Biochemist: A helix-borne tryptophan marks this site on our target, a DinB-like domain-containing protein, and the binder is a nanobody.

Target: MYVAGRAHWKITLDDPKVLRVALYIREIGALTPPTNPEIPLLEPGTDVWPVWARPRSVERPLALSREERGSASIGWVRWWNHLLAVGATAWGELTDPRLNPFTATPELRRLLSHHLADAMEWATATADDPRFWRDLRAPGARLRSLVDGMEQERGRMARPFSLRVTTIPVAGKRVWRLGDDHLLVTHTLLHDDEIMVDWLRSVVRDLM

Starting nanobody, numbered sequentially rather than by an antibody scheme: EVQLVESGGGLVQAGGSLRLSCVASGIILGNHVMAWYRQPPGNERDWVATIIGRDSYYADSVKGRFTVSRDNAKNTLYLQMNSLEPEDTATYYCWDLRSKIWGQGTLVTVSS

In silico complex, binder last:
């Protein structure tokens, strides 16, 4: 997590491991969650993952029927939206030994029961690997400079605001507006100076 | 046989501190994802803290007061509990995600 800001405003950048766990489970279960807009595939792809974590190398995957995968995919959307809302509180739910918080989504619960330990180890390993993670300090500094420049153009300080920017390691350059003060962005977009500045200028102007 | 054995519980006055231990045998903890839970009298088990690699995550009710750590040389998980409150009274359990086993629990009683 990285916080950019001044005394009267802040932007929090976060790359949470709990979302990586969910994305791994989507991959290993071959799920097709009906998100709108669609959440792209993990980047980099499975060819460059640690060998022990690749779908072909994991202990025999849980055999789900097409119907069970469909149900797990719907359960995954509910779970994903929950993770985006609650953040780190989700770790208590995921480490519940019976996965009691998942009793309403039994197909997802079975998939988690089978693969969760590997998902968590993968999320931990990739969070420190520069192929899957990039330092948030450079984009944080650009966001600070953007807001400072906007204040200078306006000739006055921004109103107090707080913005959360959550990033995920998926393909493409995409933004999801999760609320007035919360964005989900792809890694490649967050680190694209031109596009990210244009996008944030619009969002920050609305908050200022 | 894989076992987790908690110890270090007891009676303490409000504002006091305790350090709980969870010693593993039959398994090397290493970088296992592990958690502390607590069960207040007459209630469900509540999540307290999770350790993942070098990172730790806490329930809001214990943030800033409790610290989870591990000592791999002793194959032991710790929970340091400071500024204890009567609401912290519970049986405390450790749990290992990969083996899916619990310890037997250790009772903490915080008097007002």
């Amino acid at each position: 997590m990285y916080v950019a800001g001044r005394a009267h405003w802040k932007i929090t950048l976060d790359d949470p491991k709990v979302l990586r766990v969910a994305l791994y489970i989507r991959e290993i279960g071959a799920l097709t969650p009906p998100t709108n807009p669609e959440i792209p595939l993990l980047e980099p792809g499975t060819d460059v993952w640690p060998v022990w974590a690749r779908p072909r190398s994991v202990e025999r995957p849980l055999a789900l029927s097409r119907e069970e995968r469909g149900s797990a995919s719907i359960g995954w959307v509910r779970w994903w939206n929950h993770l985006l809302a609650v953040g780190a509180t989700a770790w208590g739910e995921l480490t519940d030994p019976r996965l009691n918080p998942f009793t309403a989504t039994p197909e997802l619960r079975r998939l988690l029961s089978h693969h969760l330990a590997d998902a968590m180890e993968w999320a931990t390993a990739t969070a420190d690997d520069p192929r899957f993670w990039r330092d948030l300090r450079a984009p944080g500094a650009r966001l600070r400079s953007l807001v400072d420049g906007m204040e200078q153009e306006r000739g006055r300080m921004a109103r107090p605001f707080s913005l959360r920017v959550t990033t995920i390691p998926v393909a493409g350059k995409r933004v999801w507006r999760l609320g007035d003060d919360h964005l989900l962005v792809t890694h490649t977009l967050l680190h694209d100076d031109e596009i990210m500045v244009d996008w944030l200028r619009s969002v920050v102007r609305d908050l200022m | 046989e894989v076992q987790l054995v908690e110890s270090g519980g007891g009676l303490v006055q409000a504002g006091g501190s305790l350090r709980l231990s969870c010693v593993a045998s039959g398994i090397i903890l290493g970088n296992h994802v592990m958690a502390w839970y607590r069960q207040p009298p007459g209630n469900e088990r509540d999540w307290v803290a999770t350790i993942i690699g070098r990172d730790s995550y806490y329930a809001d009710s214990v943030k800033g007061r409790f610290t989870v750590s591990r000592d791999n040389a002793k194959n032991t998980l710790y929970l340091q509990m400071n500024s204890l409150e009567p609401e912290d009274t519970a049986t405390y359990y450790c749990w290992d995600l990969r083996s899916k086993i619990w310890g037997q629990g250790t009772l903490v009683t915080v008097s007002s």

Structural biologist: That tryptophan is the target's Trp91. Every structure and binding outcome here is computed, not measured. Replacements are always in the nanobody, and the partners they touch belong to the target. Each candidate is compared with the parent, the best design so far.

Biochemist: Take Val33 to Ser in CDR1 and Gly53 to Met in CDR2. Valine rests against Met120, and glycine grazes Thr124. Does the pair help, hurt, or do neither?

Structural biologist: It hurts predicted binding badly, and no reliable pose emerges. Serine may offer Met120 too little, or methionine may crowd Thr124.

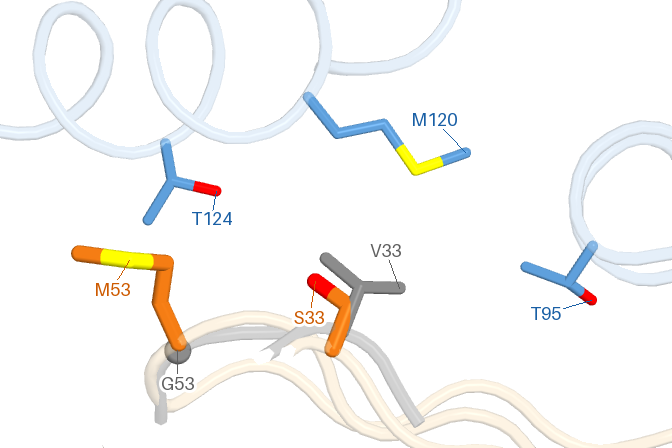
Val33 to Ser and Gly53 to Met, overlaid on the parent's pose near Met120 and Thr124, with old side chains gray, new ones orange and target residues blue. Only one of the repeated predictions is pictured each time, with dashes for its possible hydrogen bonds; the text counts only contacts that most of the models share.

Biochemist: Next are Ile52 to Met and Asp55 to Tyr in CDR2. Isoleucine touches Trp91, and aspartate forms a salt bridge with Lys17. Is affinity lost?

Structural biologist: No, predicted affinity rises, and this becomes the parent. Met52 reaches Lys17, Trp91, Ala123 and Thr124. Tyr55 lies against Lys17 and Ala127 and hydrogen-bonds to Asp128. Together, their broader contact probably outweighs the lost bridge.

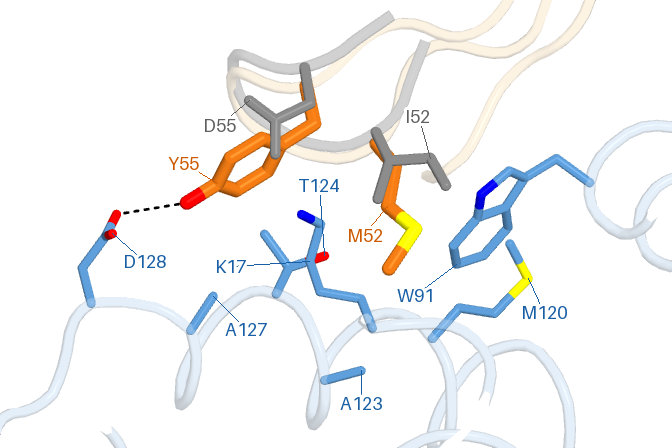
Ile52 to Met and Asp55 to Tyr, with Lys17, Trp91 and Asp128.

Biochemist: Met52 to Leu alters that methionine, alongside Tyr57 to Phe, a CDR2 ring on Trp91. Is binding lower or higher?

Structural biologist: Lower, as modeled. Phe57 still meets Trp91. Leu52 touches Trp91, Met120 and Thr124 but misses Lys17 and Ala123. Shorter reach may be responsible, though the missing tyrosine hydroxyl could also matter.

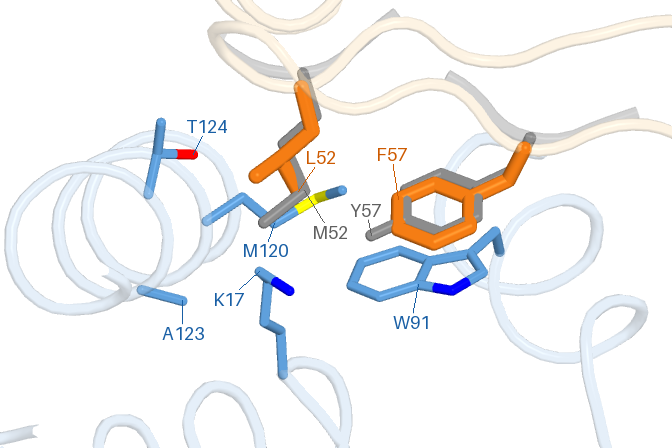
Met52 to Leu and Tyr57 to Phe, with Lys17, Trp91 and Ala123.

Biochemist: How do you rate Met34 to Val in CDR1 with Tyr58 to Phe in CDR2? Neither original makes lasting target contact.

Structural biologist: They help in the prediction, and both carry forward. Val34 has no stable partner and Phe58 only brushes Ala88, so contacts don't explain the gain.

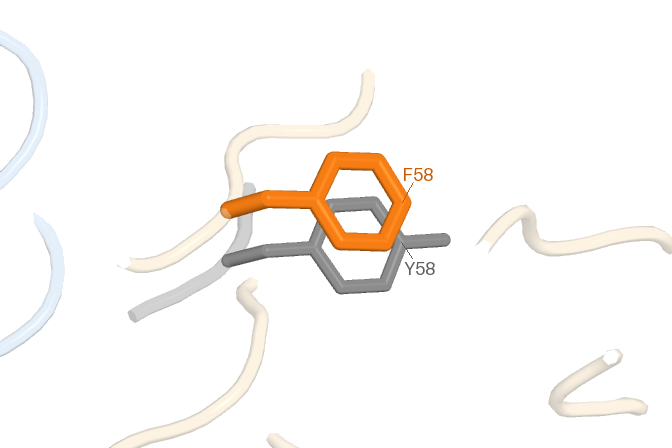
Tyr58 to Phe, with no target residue close enough to draw.

Biochemist: Consider Arg54 to Lys and Tyr55 to Val in CDR2. Arginine salt-bridges to Asp128, while tyrosine touches Ala127 and hydrogen-bonds to Asp128. Does affinity fall?

Structural biologist: Yes, the predicted loss is large. Lys54 finds no steady partner, and Val55 just skims Lys17. Releasing both holds on Asp128 probably loosens the loop.

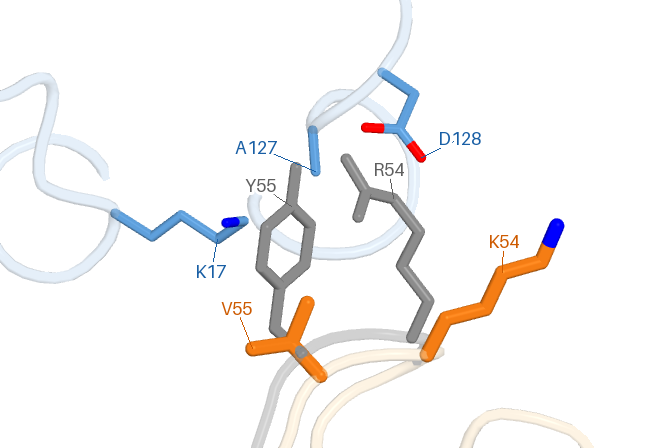
Arg54 to Lys and Tyr55 to Val, with Lys17, Ala127 and Asp128.

Biochemist: Thr50 to His comes alone. This CDR2 threonine touches Trp91 and hydrogen-bonds to Thr95. Lower or higher?

Structural biologist: Predicted binding is far lower. Histidine touches both residues but lacks the hydrogen bond. The nanobody's Tyr55 gains contact with Lys17, but its framework Tyr37 loses a bond to the Gly92 backbone. The ring seems too bulky here.

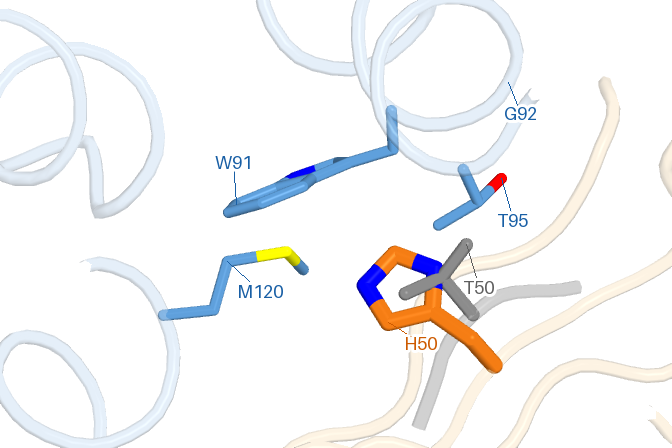
Thr50 to His, with Trp91, Gly92 and Thr95.

Biochemist: Rate Val33 to Trp, at the Met120 contact, with Arg98 to Leu in CDR3. That arginine lies against Ala117 and bridges to Asp118 and Glu121.

Structural biologist: They hurt the prediction severely, leaving no dependable pose. Tryptophan may not fit, and leucine cannot pair with acids; either could suffice.

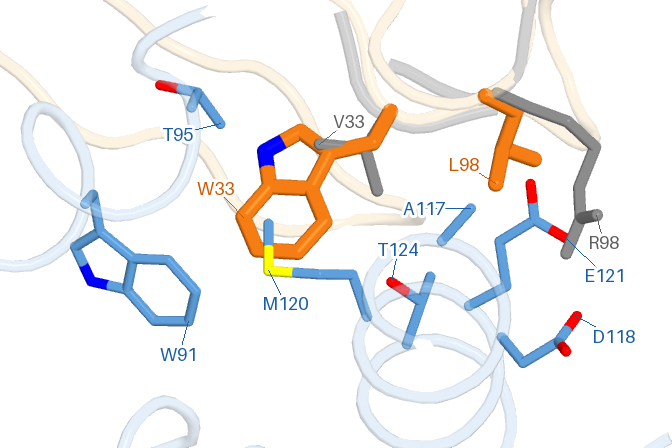
Val33 to Trp and Arg98 to Leu, overlaid on the parent's pose near Asp118, Met120 and Glu121.

Biochemist: Do Arg54 to Lys and Tyr57 to Gly cost affinity? The originals engage Asp128 and Trp91, respectively.

Structural biologist: Yes, computed affinity drops. Lysine keeps the salt bridge this time, but Gly57 hardly reaches Trp91, and the nanobody's Tyr37 loses bonds to the Gly92 and Asp96 backbone. Removing the ring is the likelier cause, though it isn't isolated.

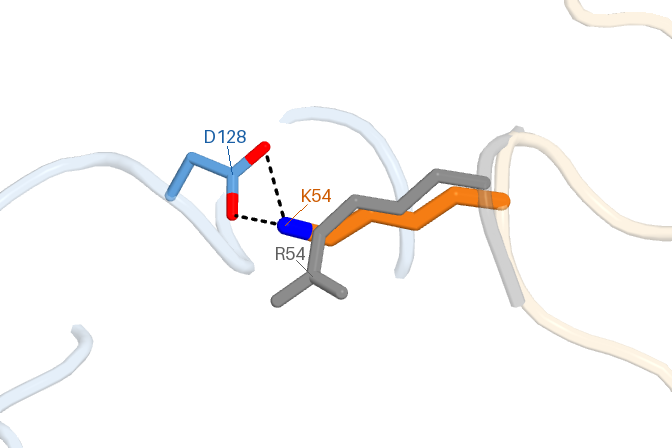
Arg54 to Lys, with Asp128.

Biochemist: Leu97 in CDR3 nestles against Leu116, Ala117 and Met120. Is binding lower or higher after Leu97 to Met?

Structural biologist: Neither; the prediction is essentially unchanged, so the parent stays. Methionine keeps those partners and adds Thr95, with small contact shifts elsewhere. This greasy patch apparently accepts either aliphatic side chain.

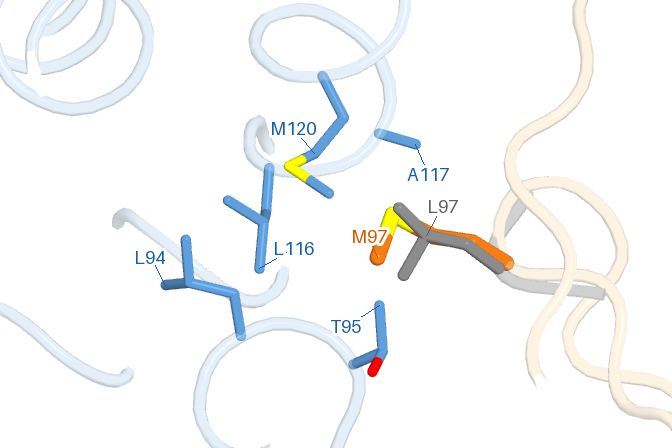
Leu97 to Met, with Thr95, Leu116, Ala117 and Met120.

Biochemist: What is your verdict on Tyr57 to Phe, beside Trp91, with Leu97 to Tyr on that same patch?

Structural biologist: Predicted binding suffers greatly, with no trustworthy pose. Phe57 appeared earlier in a candidate that still docked, so I suspect the large, rigid ring at 97.

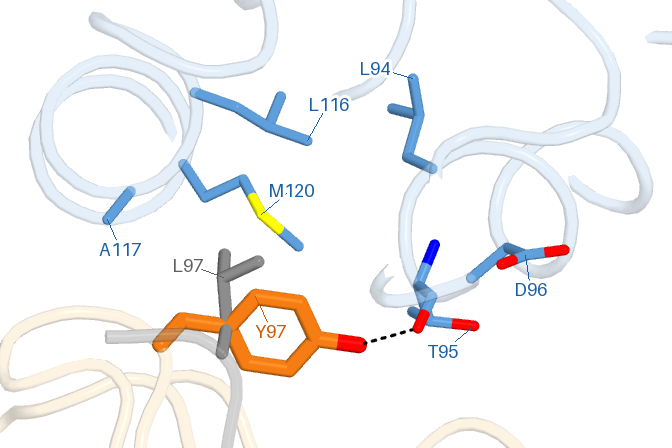
Leu97 to Tyr, with Leu116, Ala117 and Met120.

Biochemist: Does Val33 to Thr, at the Met120 contact, lose affinity?

Structural biologist: No, it gains predicted affinity and becomes the parent. Threonine keeps valine's branched shape and its Met120 contact. The nanobody's Met52 and Tyr55 pick up Lys17, Thr124 contact passes from Met52 to Tyr55, and Tyr37 loses its Asp96 bond. Subtle reseating may explain the gain, since the new hydroxyl shows no bond to the target.

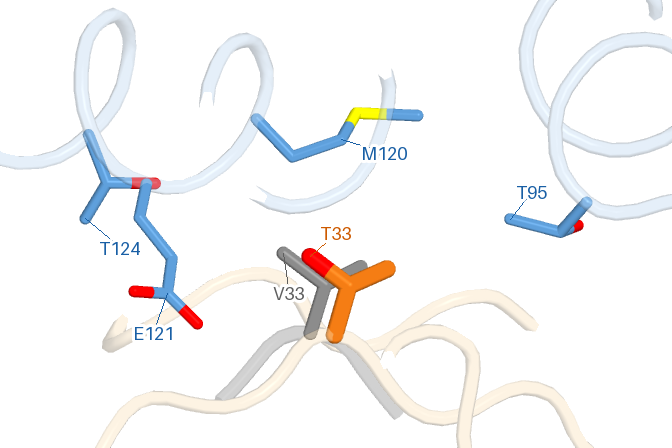
Val33 to Thr, with Met120, Glu121 and Thr124.

Biochemist: Now Tyr55 to Leu and Arg98 to Gly. Tyrosine contacts Lys17, Thr124, Ala127 and Asp128; arginine bridges to Asp118 and Glu121. Which way does binding move?

Structural biologist: Far lower in the model, which cannot place the nanobody reliably. Neither newcomer can make the original side-chain bonds to those acids, a plausible cause.

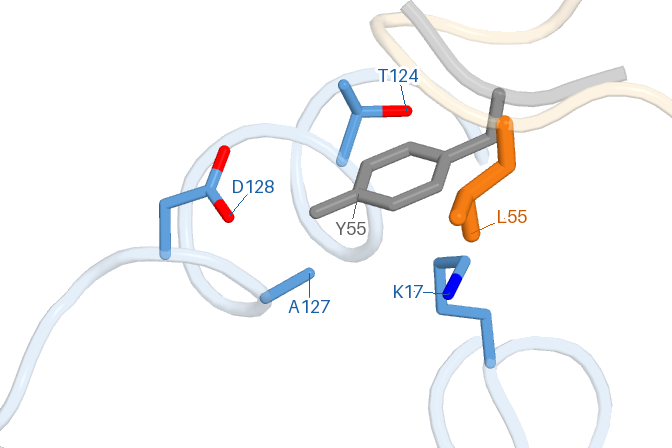
Tyr55 to Leu, overlaid on the parent's pose near Lys17, Ala127 and Asp128.

Biochemist: Rate Asn31 to Arg in CDR1 with Arg98 to Tyr. Asparagine grazes Glu121, one of the arginine's two acidic partners.

Structural biologist: They hurt predicted binding sharply. Tyr98 keeps Ala117 but forms no salt bridges, Arg31 approaches the target's Arg56, and the nanobody's Thr33 leaves Met120. Lost attraction and new repulsion may both contribute.

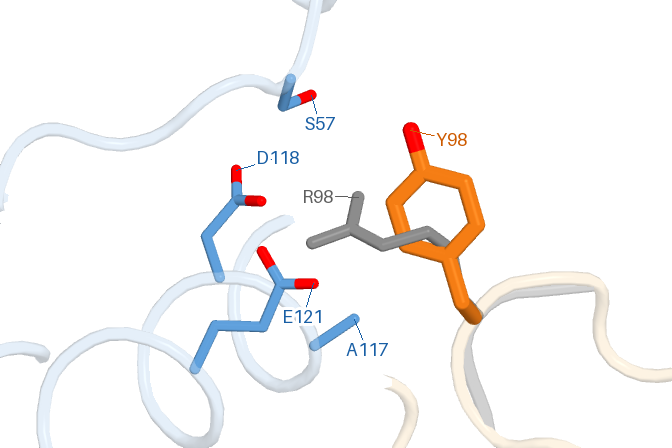
Arg98 to Tyr, with Ala117, Asp118 and Glu121.

Biochemist: Is affinity lost with Gly53 to Ala and Tyr55 to Ile? Glycine skims Thr124, and tyrosine spans Lys17 to Asp128.

Structural biologist: Yes, a steep loss is predicted, without a credible pose. Isoleucine lacks tyrosine's reach and hydroxyl, which may matter, but alanine's share is unknown.

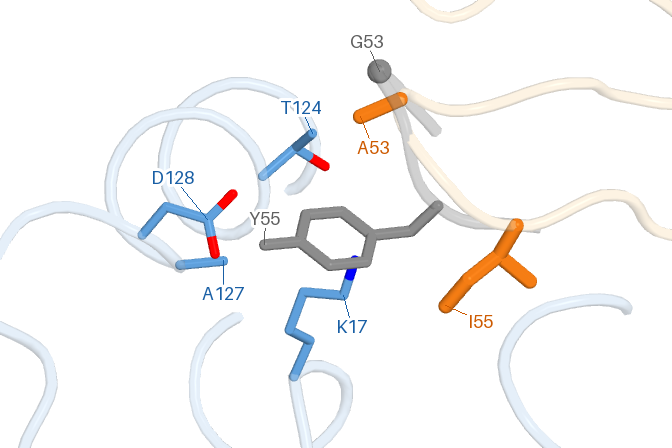
Gly53 to Ala and Tyr55 to Ile, with Lys17, Thr124 and Asp128.

Biochemist: And Gly53 to Asp alone, beside Thr124: lower or higher?

Structural biologist: About the same as modeled, so the parent remains. Aspartate settles against Thr124, but elsewhere contacts are traded, and the nanobody's Tyr55 loses its Asp128 bond. Gains and losses seem to cancel. Glycine is apparently dispensable, which casts more suspicion on the replacements accompanying Met53 and Ala53.

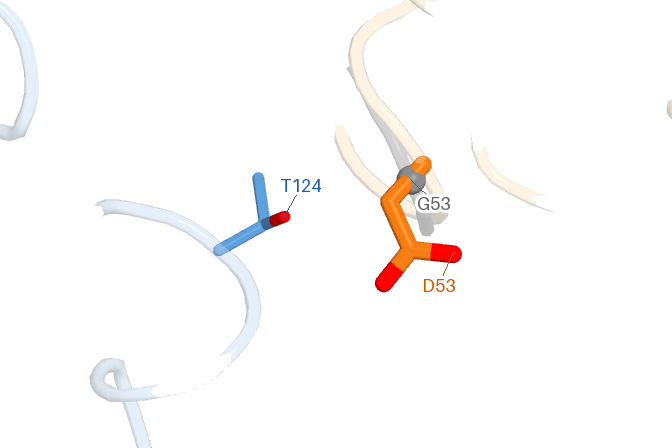
Gly53 to Asp, with Thr124.

Biochemist: How would you rate Phe58 to Leu with Leu97 to Arg? The ring brushes Ala88, and Leu97 covers Leu116, Ala117 and Met120.

Structural biologist: They hurt heavily in the prediction, and no pose is convincing. Burying a charge in that nonpolar patch is probably costly, though Leu58 may contribute.

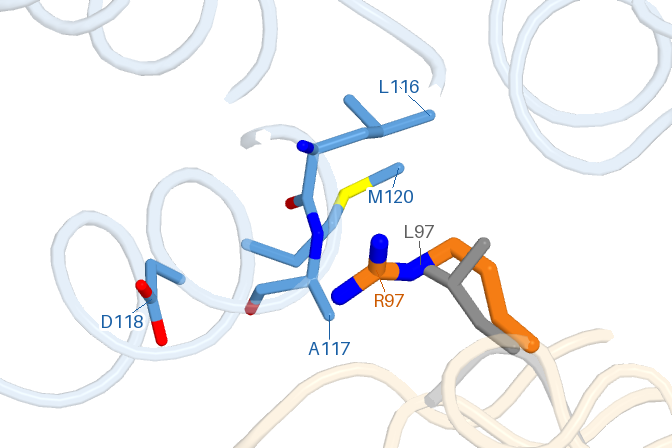
Leu97 to Arg, overlaid on the parent's pose near Leu116, Ala117 and Met120.

Biochemist: Trp95 in CDR3 lies on the target's Thr95 and Pro97, and Arg98 pairs with Asp118 and Glu121. Do Trp95 to Lys and Arg98 to Lys weaken binding?

Structural biologist: Yes, predicted affinity plunges, and the pose is uncertain. Lysine lacks tryptophan's flat face and, despite its charge, may not span two acids as arginine does.

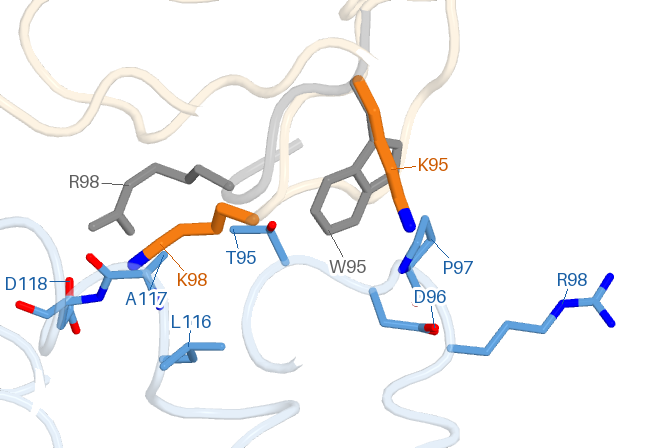
Trp95 to Lys and Arg98 to Lys, overlaid on the parent's pose near the target's Thr95, Pro97 and Asp118.

Biochemist: With just Trp95 to Val, at that Thr95 and Pro97 contact, is binding lower or higher?

Structural biologist: Much lower by prediction, again with no secure pose. Valine is nonpolar but small, so the broad ring itself seems important.

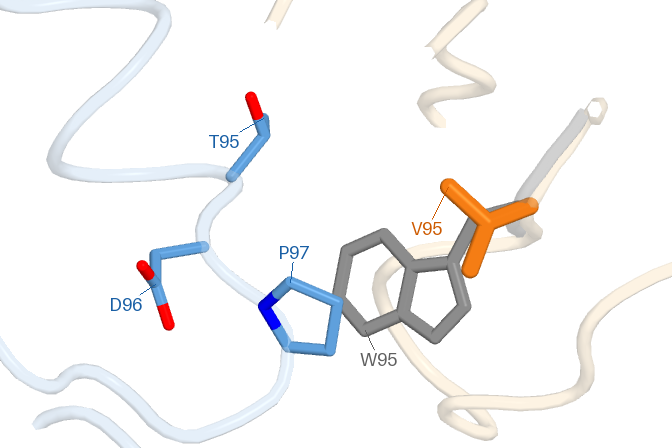
Trp95 to Val, overlaid on the parent's pose near the target's Thr95, Asp96 and Pro97.

Biochemist: Which design comes out best overall?

Structural biologist: The one carrying Val33 to Thr, Met34 to Val, Ile52 to Met, Asp55 to Tyr and Tyr58 to Phe. It is predicted to bind far better than the start, with a confidently modeled interface.

Final nanobody: EVQLVESGGGLVQAGGSLRLSCVASGIILGNHTVAWYRQPPGNERDWVATIMGRYSYFADSVKGRFTVSRDNAKNTLYLQMNSLEPEDTATYYCWDLRSKIWGQGTLVTVSS

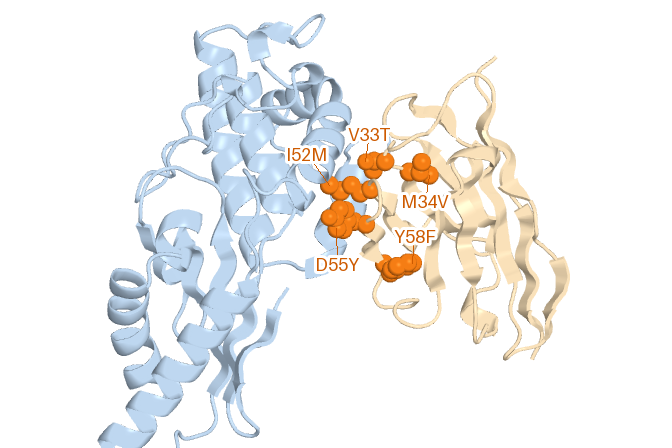
The final complex, with target pale blue, nanobody pale orange and side chains differing from the start as orange spheres.

Biochemist: So what does this target want from a binder?

Structural biologist: The predictions favor nonpolar cover for the target's Trp91, supplied by the nanobody's Trp47, Met52 and Tyr57. Around the target's Thr95 and Pro97, they favor a broad Trp95 and a small, hydrogen-bonding Thr50, supported by framework Tyr37 and Trp102. The Met120 patch suits threonine at 33 and leucine or methionine at 97. The acids call for arginine at 98, facing Asp118 and Glu121, and for Arg54 and Tyr55 at Asp128.

The models disfavor shrinking Trp95 or putting histidine at 50. With less certainty, because those replacements came in pairs, they also warn against rings or charge at 97, aliphatic residues at 55, stripping the ring from 57, and giving up Arg98.